A binder for this site on argininosuccinate lyase from Bacillota faced a mixed chemical problem: the largely helical surface combined exposed nonpolar side chains with several aspartates and lysines. Covering the former risked burying the latter without a partner.

Target sequence: MDIEFYNKLNQTLHGDAGKIDRVMRFRYLNEFVKPGQILFAGSSLMEQFPIQEFVADFDLPLTIYNRGVGGFTTSEMLACMQDCVYALRPAYIFINIGTNDLNDPACTPDVLHNRYRTILSGIREHLPQAKLFLLAYYPVNPDVADAGMKEVLKVRSNDCICRANEMVKELAAEVGAAYIDANDDIKDEKGQLKAEYTVEGMHMYANGYKAVLDRLLPHLLTLK

The starting design was a minibinder of 63 residues: SREEYAALMQRLVRRGRLDEKFLRAILLAAYGGDEDPEEYRYFIDLLDRGVSVEEVVRRFAEA

This is the structural model for those sequences.
Amino acid sequence: MDIEFYNKLNQTLHGDAGKIDRVMRFRYLNEFVKPGQILFAGSSLMEQFPIQEFVADFDLPLTIYNRGVGGFTTSEMLACMQDCVYALRPAYIFINIGTNDLNDPACTPDVLHNRYRTILSGIREHLPQAKLFLLAYYPVNPDVADAGMKEVLKVRSNDCICRANEMVKELAAEVGAAYIDANDDIKDEKGQLKAEYTVEGMHMYANGYKAVLDRLLPHLLTLK
Amino acid sequence: SREEYAALMQRLVRRGRLDEKFLRAILLAAYGGDEDPEEYRYFIDLLDRGVSVEEVVRRFAEA
């Protein structure tokens, strides 16, 4: 273990053992990656996306690396860009970051916009040839959530998420990135995350991710 | 290439891994993500009318 790198991460991530452990593992995984491939980056939407299993299970002719970190805010991702993004030298980057920032009521759309744009500016500077794809945030389902999660979802509500998605779409246009909303098949008739896909009203099982993949697949296969 | 997309579809059919939504996604990719081509619309229309996934793949591979 690189103890100097570990100590730096420990300070940066405020002792969050799970986040530190995952980024430490990225440092070593990155020694083996092929440059010029597809990268999934962001928070738990990307971390929990079982894309490598789907590539294997569906015989997809794609090389996709996953560097999502559960719980990451935009500030935490920005602090870890070398190991989560730049070291892989990807040609195509699919990003979903910022939904954890929405847990803070003080994080207005303008605040989130500025933080997210800073991440994208860093990518443009370090990887000017990379093509960027910004993903719409998932909807949530407060109706299936327990009492504690219902309180979280009052702040990180579907209305809040919809407004944030409009910001992400505008940001994509501003920086010359693509905006992809792959969420049509994970929404119920109320526009909430389908009860059958969710763990607790916010996170998904693999059936939900497969429904997202059905909508992402054309965007991935046309890069081949 | 068209041949590569057909081969993918055929492998997925043989493994029981190709449902209608996944086939629609692969067809869209085969035409560059473009919904305007008449050939794309032909295959989508077959699916919309209830033609089986297996039969649509067979026709795609032969076209």

All structures and outcomes here were computed, and none was confirmed by experiment.

At the start, the binder's first helix ran past target residues D57, F58, D59 and L221, and its second lay across L217 and P218. Binder residues D19 and K21 formed salt bridges with the target's K210 and D185, respectively. Each trial mutated the best binder so far, called the template, and was compared with it.

In trial 1, R11Y+R17L+F22T made predicted affinity far lower. The variant could not be placed reliably, so only the old contacts offered clues. Binder R11 had paired with the target's D59, R17 had rested on F58, and F22 had touched F58, L60, K210, L213 and L217. Losing two positive charges and a broad aromatic contact could each have contributed.

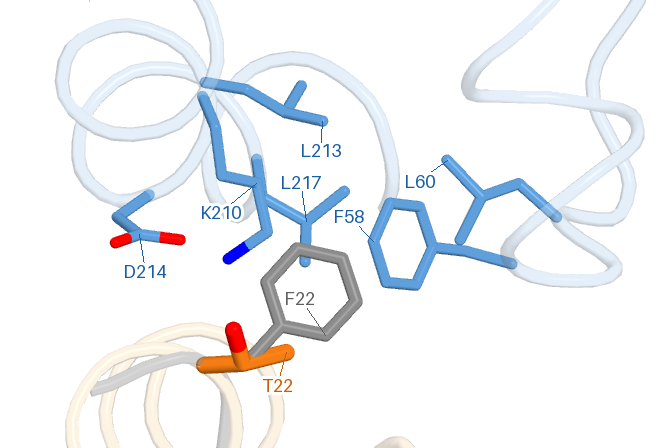
F22T laid onto the template's pose near target F58, L213 and L217, with the old side chain gray, the new one orange and target residues blue. Throughout, dashed lines are the polar contacts of just the one model drawn; the description keeps to bonds found in a majority of the models.

Trial 2 introduced R15M+D19W+I26Y+L28I, and computed binding went down sharply. No dependable pose emerged. Methionine could not replace binder R15's hydrogen bond to the target's D57 backbone, nor tryptophan D19's salt bridge to K210. The second-helix mutations also reshaped side chains beside the target's L217, P218 and L221, leaving the cause unresolved.

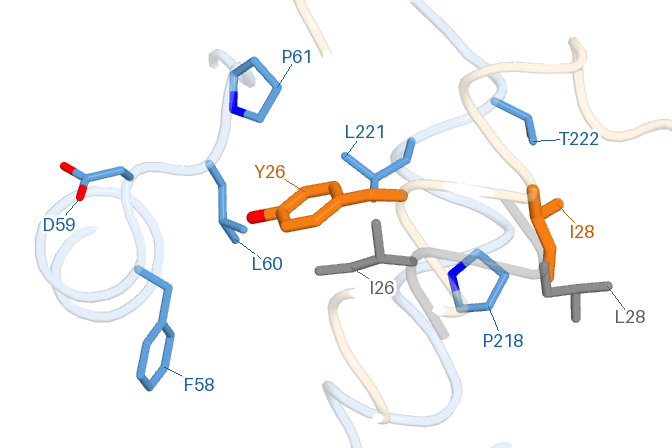
I26Y and L28I, with target P218, L221 and T222.

With K21R+F22M+E54R in trial 3, predicted affinity increased. Binder R21 lay against both D185 and D214 of the target, and its salt bridge went to D214 where lysine's had gone to D185. A broad guanidinium group plausibly suited this pair of acids. M22 kept only F58 and L217 of phenylalanine's partners, while position 54 stayed off the interface. No mutation could be credited alone, and all three entered the template.

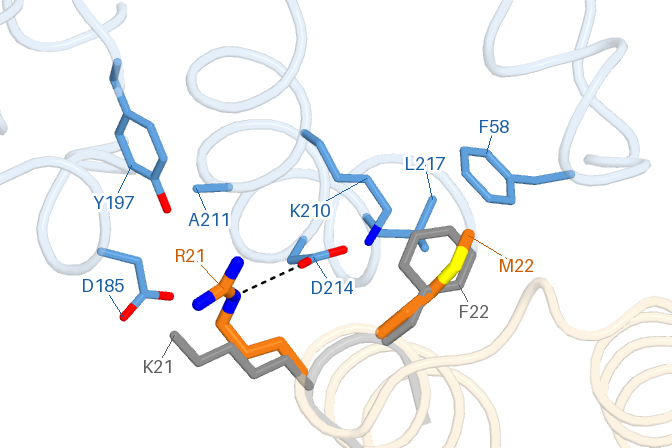
F22M and K21R, with target F58, D185, D214 and L217.

R17D, alone in trial 4, was predicted to be harmful. The binder's loop residue still touched target F58, while L8 lost contact with D59 and R21 gained one with A211. The likely cost was electrostatic, since a negative charge had replaced a positive one near the target's acidic D57 and D59.

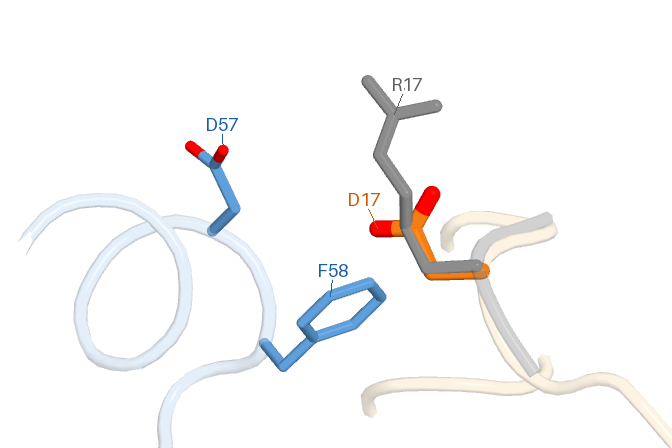
R17D beside target D57 and F58.

Trial 5 combined Q10R+R21S+L23D+G32A, and predicted affinity decreased steeply. The model found no trustworthy placement. Serine was too short and uncharged to reproduce binder R21's contacts with target D185 and D214. The other positions had made little or no target contact, although aspartate in place of L23 might have destabilized the binder's own fold.

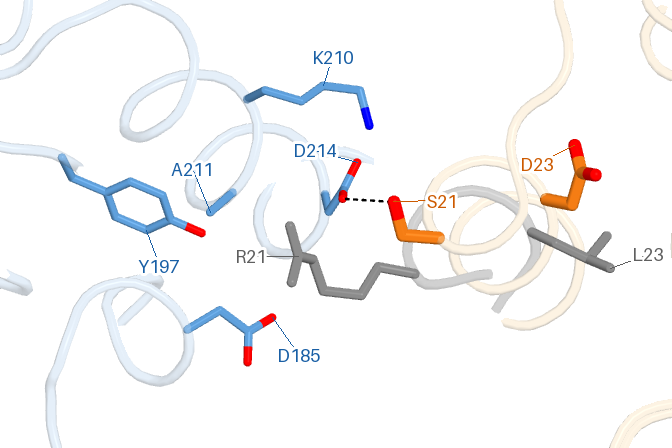
R21S and L23D, with target D185 and D214.

For Y5I+R17E+I26A+A29I in trial 6, computed binding fell far below the template's. The pose was uncertain. Isoleucine lacked the hydroxyl with which binder Y5 could hydrogen-bond to the target's L221 backbone, and a branched residue at 29 may have crowded that same leucine. R17E repeated the charge reversal of trial 4, and I26A shortened a side chain that had only grazed the target.

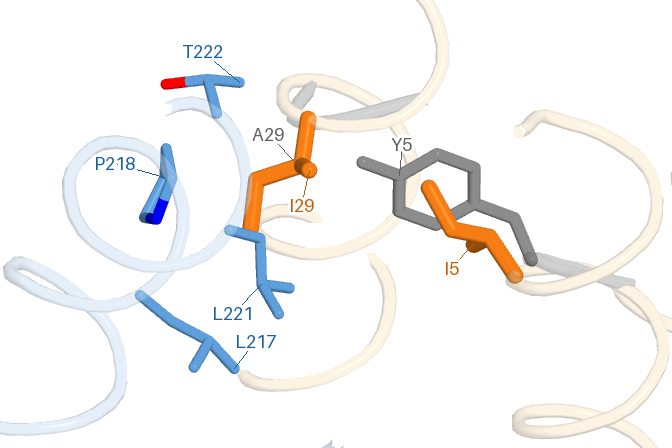
A29I and Y5I laid onto the template's pose, with target P218 and L221.

M22V+A25R+L28V+G32L, in trial 7, was predicted to be very harmful. No reliable complex was obtained. Binder A25 had sat directly against target L217 and P218, probably leaving little room for a long, charged arginine. The valines also shortened the side chains that had reached F58, L217 and P218.

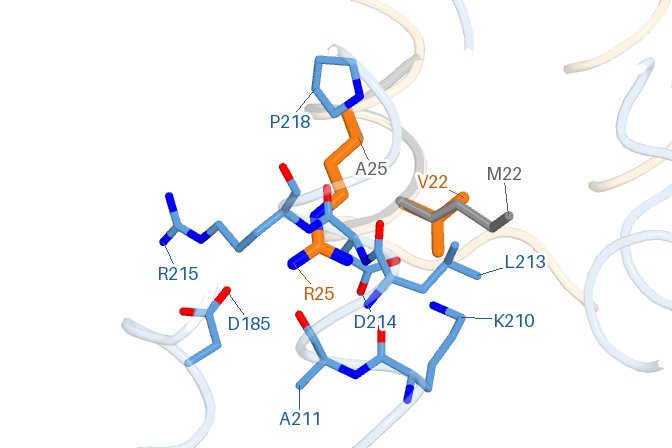
A25R and M22V laid onto the template's pose, with target D214 and P218.

Trial 8 made the single mutation G33F, and predicted affinity was higher. Glycine in this binder loop had merely brushed target T222, whereas phenylalanine covered P218, H219 and T222. Aromatic rings pair well with proline and histidine, which probably explained the gain. Binder A29 also picked up P218, while L8's contact and R11's salt bridge with target D59 were lost. F33 was carried forward.

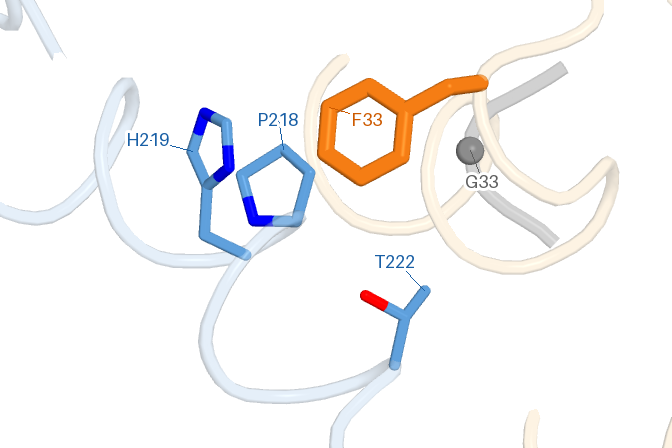
G33F against target P218, H219 and T222.

In trial 9, E20D+G32Q+F60Y left predicted affinity essentially unchanged. Binder positions 20 and 60 had no stable target contact before or after, Q32 only skimmed target T222, and R21 gained a contact with A211. The template stayed as it was.

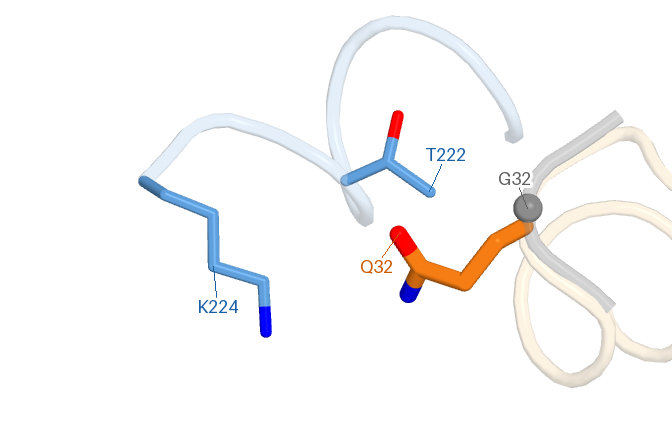
G32Q near target T222 and K224.

I44V, in trial 10, was predicted to be harmless but brought no gain. This position in the binder's third helix lay away from the target with either side chain, and the mutation was not adopted.

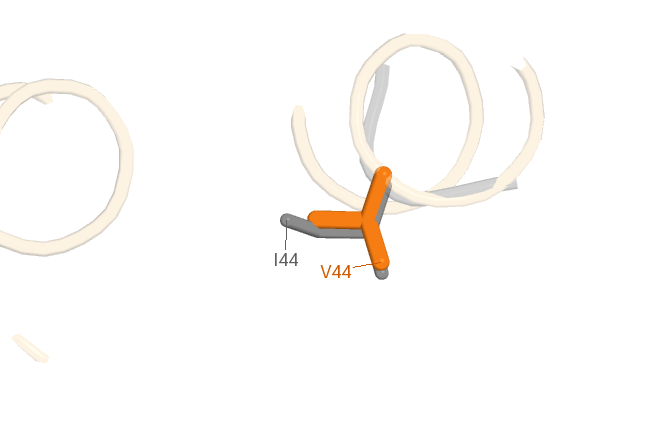
I44V, with no target residue close enough to be drawn.

Trial 11 brought L8W+R15Q+M22R+A25M, and predicted affinity was much lower. No new contacts could be read with confidence. Binder L8, by then touching target L221, and A25, against L217 and P218, both became bulkier. Glutamine removed R15's salt bridge with target D59, and arginine put a charge where M22 had met nonpolar F58 and L217. Any of these could have mattered.

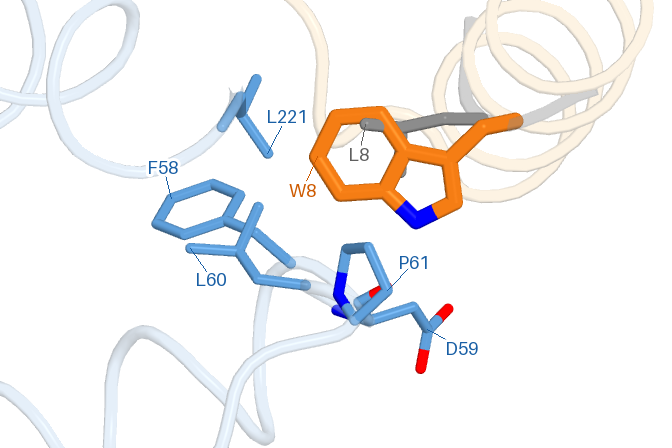
L8W laid onto the template's pose, with target F58, D59, P61 and L221.

Computed binding held about level with Q10R+R17K+G32Q in trial 12. Binder K17 kept both the positive charge and the contact with target F58. Position 10 stayed clear of the target, and Q32 again made only a glancing contact with T222. The template was retained.

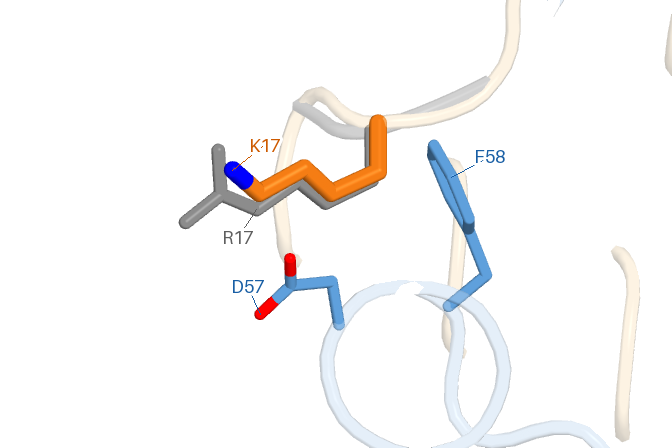
R17K beside target D57 and F58.

Under R15K+R17A+L28E in trial 13, predicted affinity decreased. The contacts did not explain it: binder K15 kept the salt bridge to target D59 and added a hydrogen bond to the D57 backbone, A17 still touched F58, and E28 still touched P218. Losing the charge at 17, or setting a carboxylate against nonpolar proline, may have been responsible.

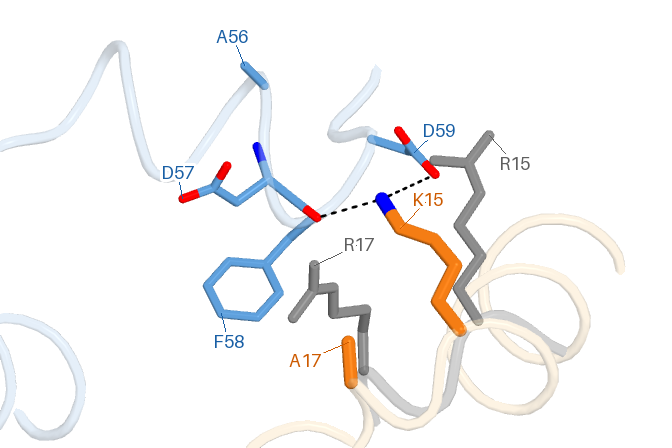
R15K and R17A, with target D57, F58 and D59.

Trial 14 joined R17K+G32Q+P37A+I44V, and computed binding went up. Binder K17 still rested on target F58, Q32 grazed T222, and positions 37 and 44 remained off the interface, so the contacts gave no clear reason. Only P37A was new, the others having appeared in neutral trials. It might have eased the loop's conformation, but it was never tested alone. All four entered the template.

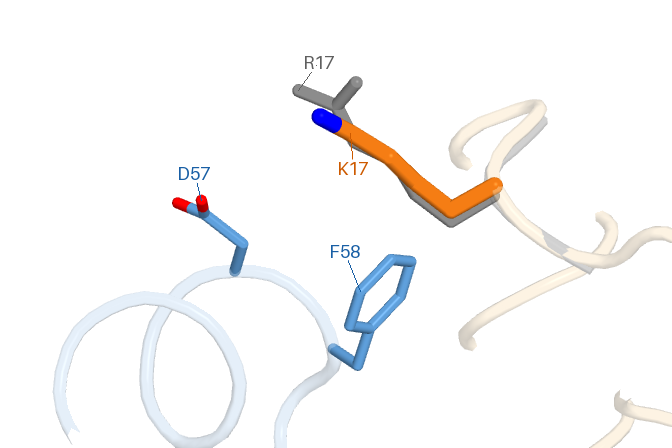
R17K with target D57 and F58.

A29G, in trial 15, made predicted affinity decrease markedly. The binder's alanine had fitted against target P218 and L221, whereas glycine only brushed P218 and T222. Binder A25 lost L217 and P218, and D19 lost its salt bridge to K210. New contacts from L8 and R21 did not compensate. The methyl group probably seated the second helix, which glycine may also have made less stable.

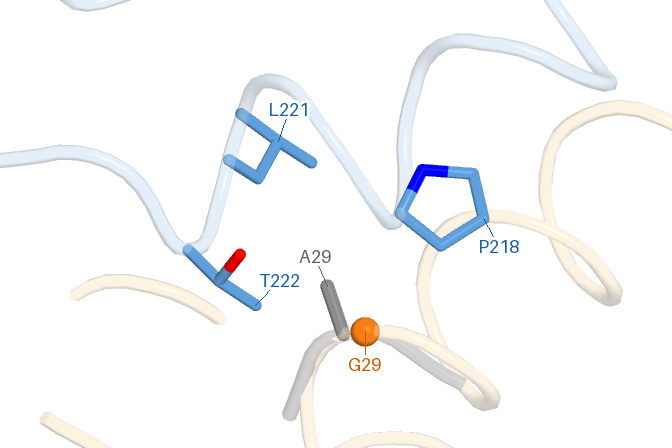
A29G near target P218, L221 and T222.

In trial 16, L12F+L28V+F33L was predicted to be strongly harmful. The variant's placement was unreliable. It enlarged binder L12, which had touched target F58, shortened L28 beside P218, and removed the ring that had covered P218, H219 and T222. Their separate costs could not be told apart.

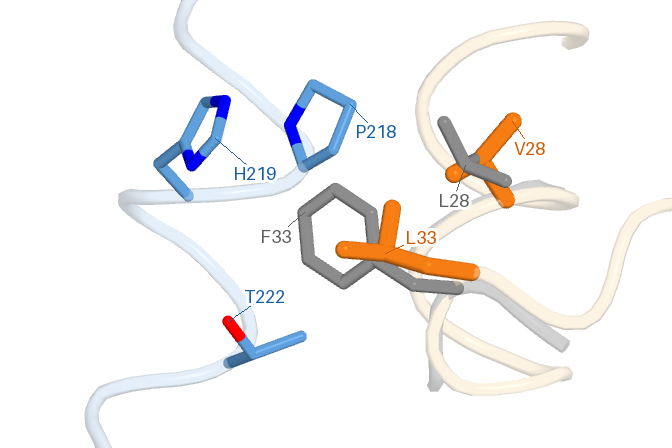
F33L and L28V, with target P218, H219 and T222.

The best design came from trial 14 and carried R17K+K21R+F22M+G32Q+G33F+P37A+I44V+E54R. Its predicted affinity was far higher than the starting design's, and its interface was modelled with confidence.

Final sequence: SREEYAALMQRLVRRGKLDERMLRAILLAAYQFDEDAEEYRYFVDLLDRGVSVREVVRRFAEA

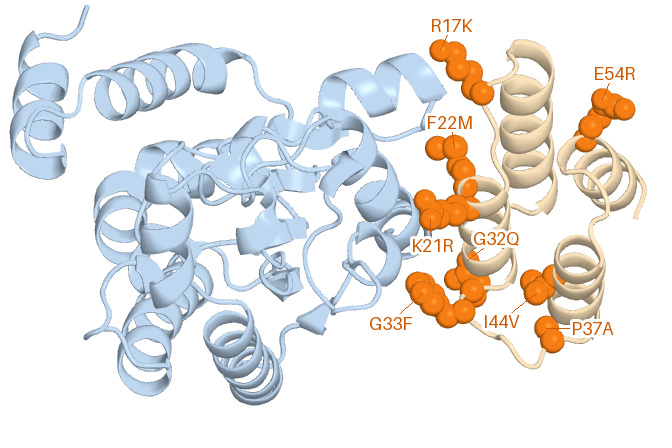
The final complex, with the target pale blue, the binder pale orange and side chains that differ from the start as orange spheres.

The predictions favored a close nonpolar fit over the target's L217, P218 and L221. The clearest evidence, from single mutations, supported phenylalanine at binder position 33 and alanine rather than glycine at 29. Binder A25 and L28 completed that surface, Y5 hydrogen-bonded to the target's L221 backbone, and L12 and M22 met F58, although the evidence for these came only from contacts and combined mutations.

Around this core, the predictions favored complementary charge: binder R15 and a basic residue at 17 near target D57 and D59, R21 by D185 and D214, and D19 opposite K210. In the final model, R21's salt bridge went to D185. The things to avoid were an acid at binder position 17, glycine at 29 and, less certainly, bulk at 25, a charged or short branched residue at 22, and replacement of L28.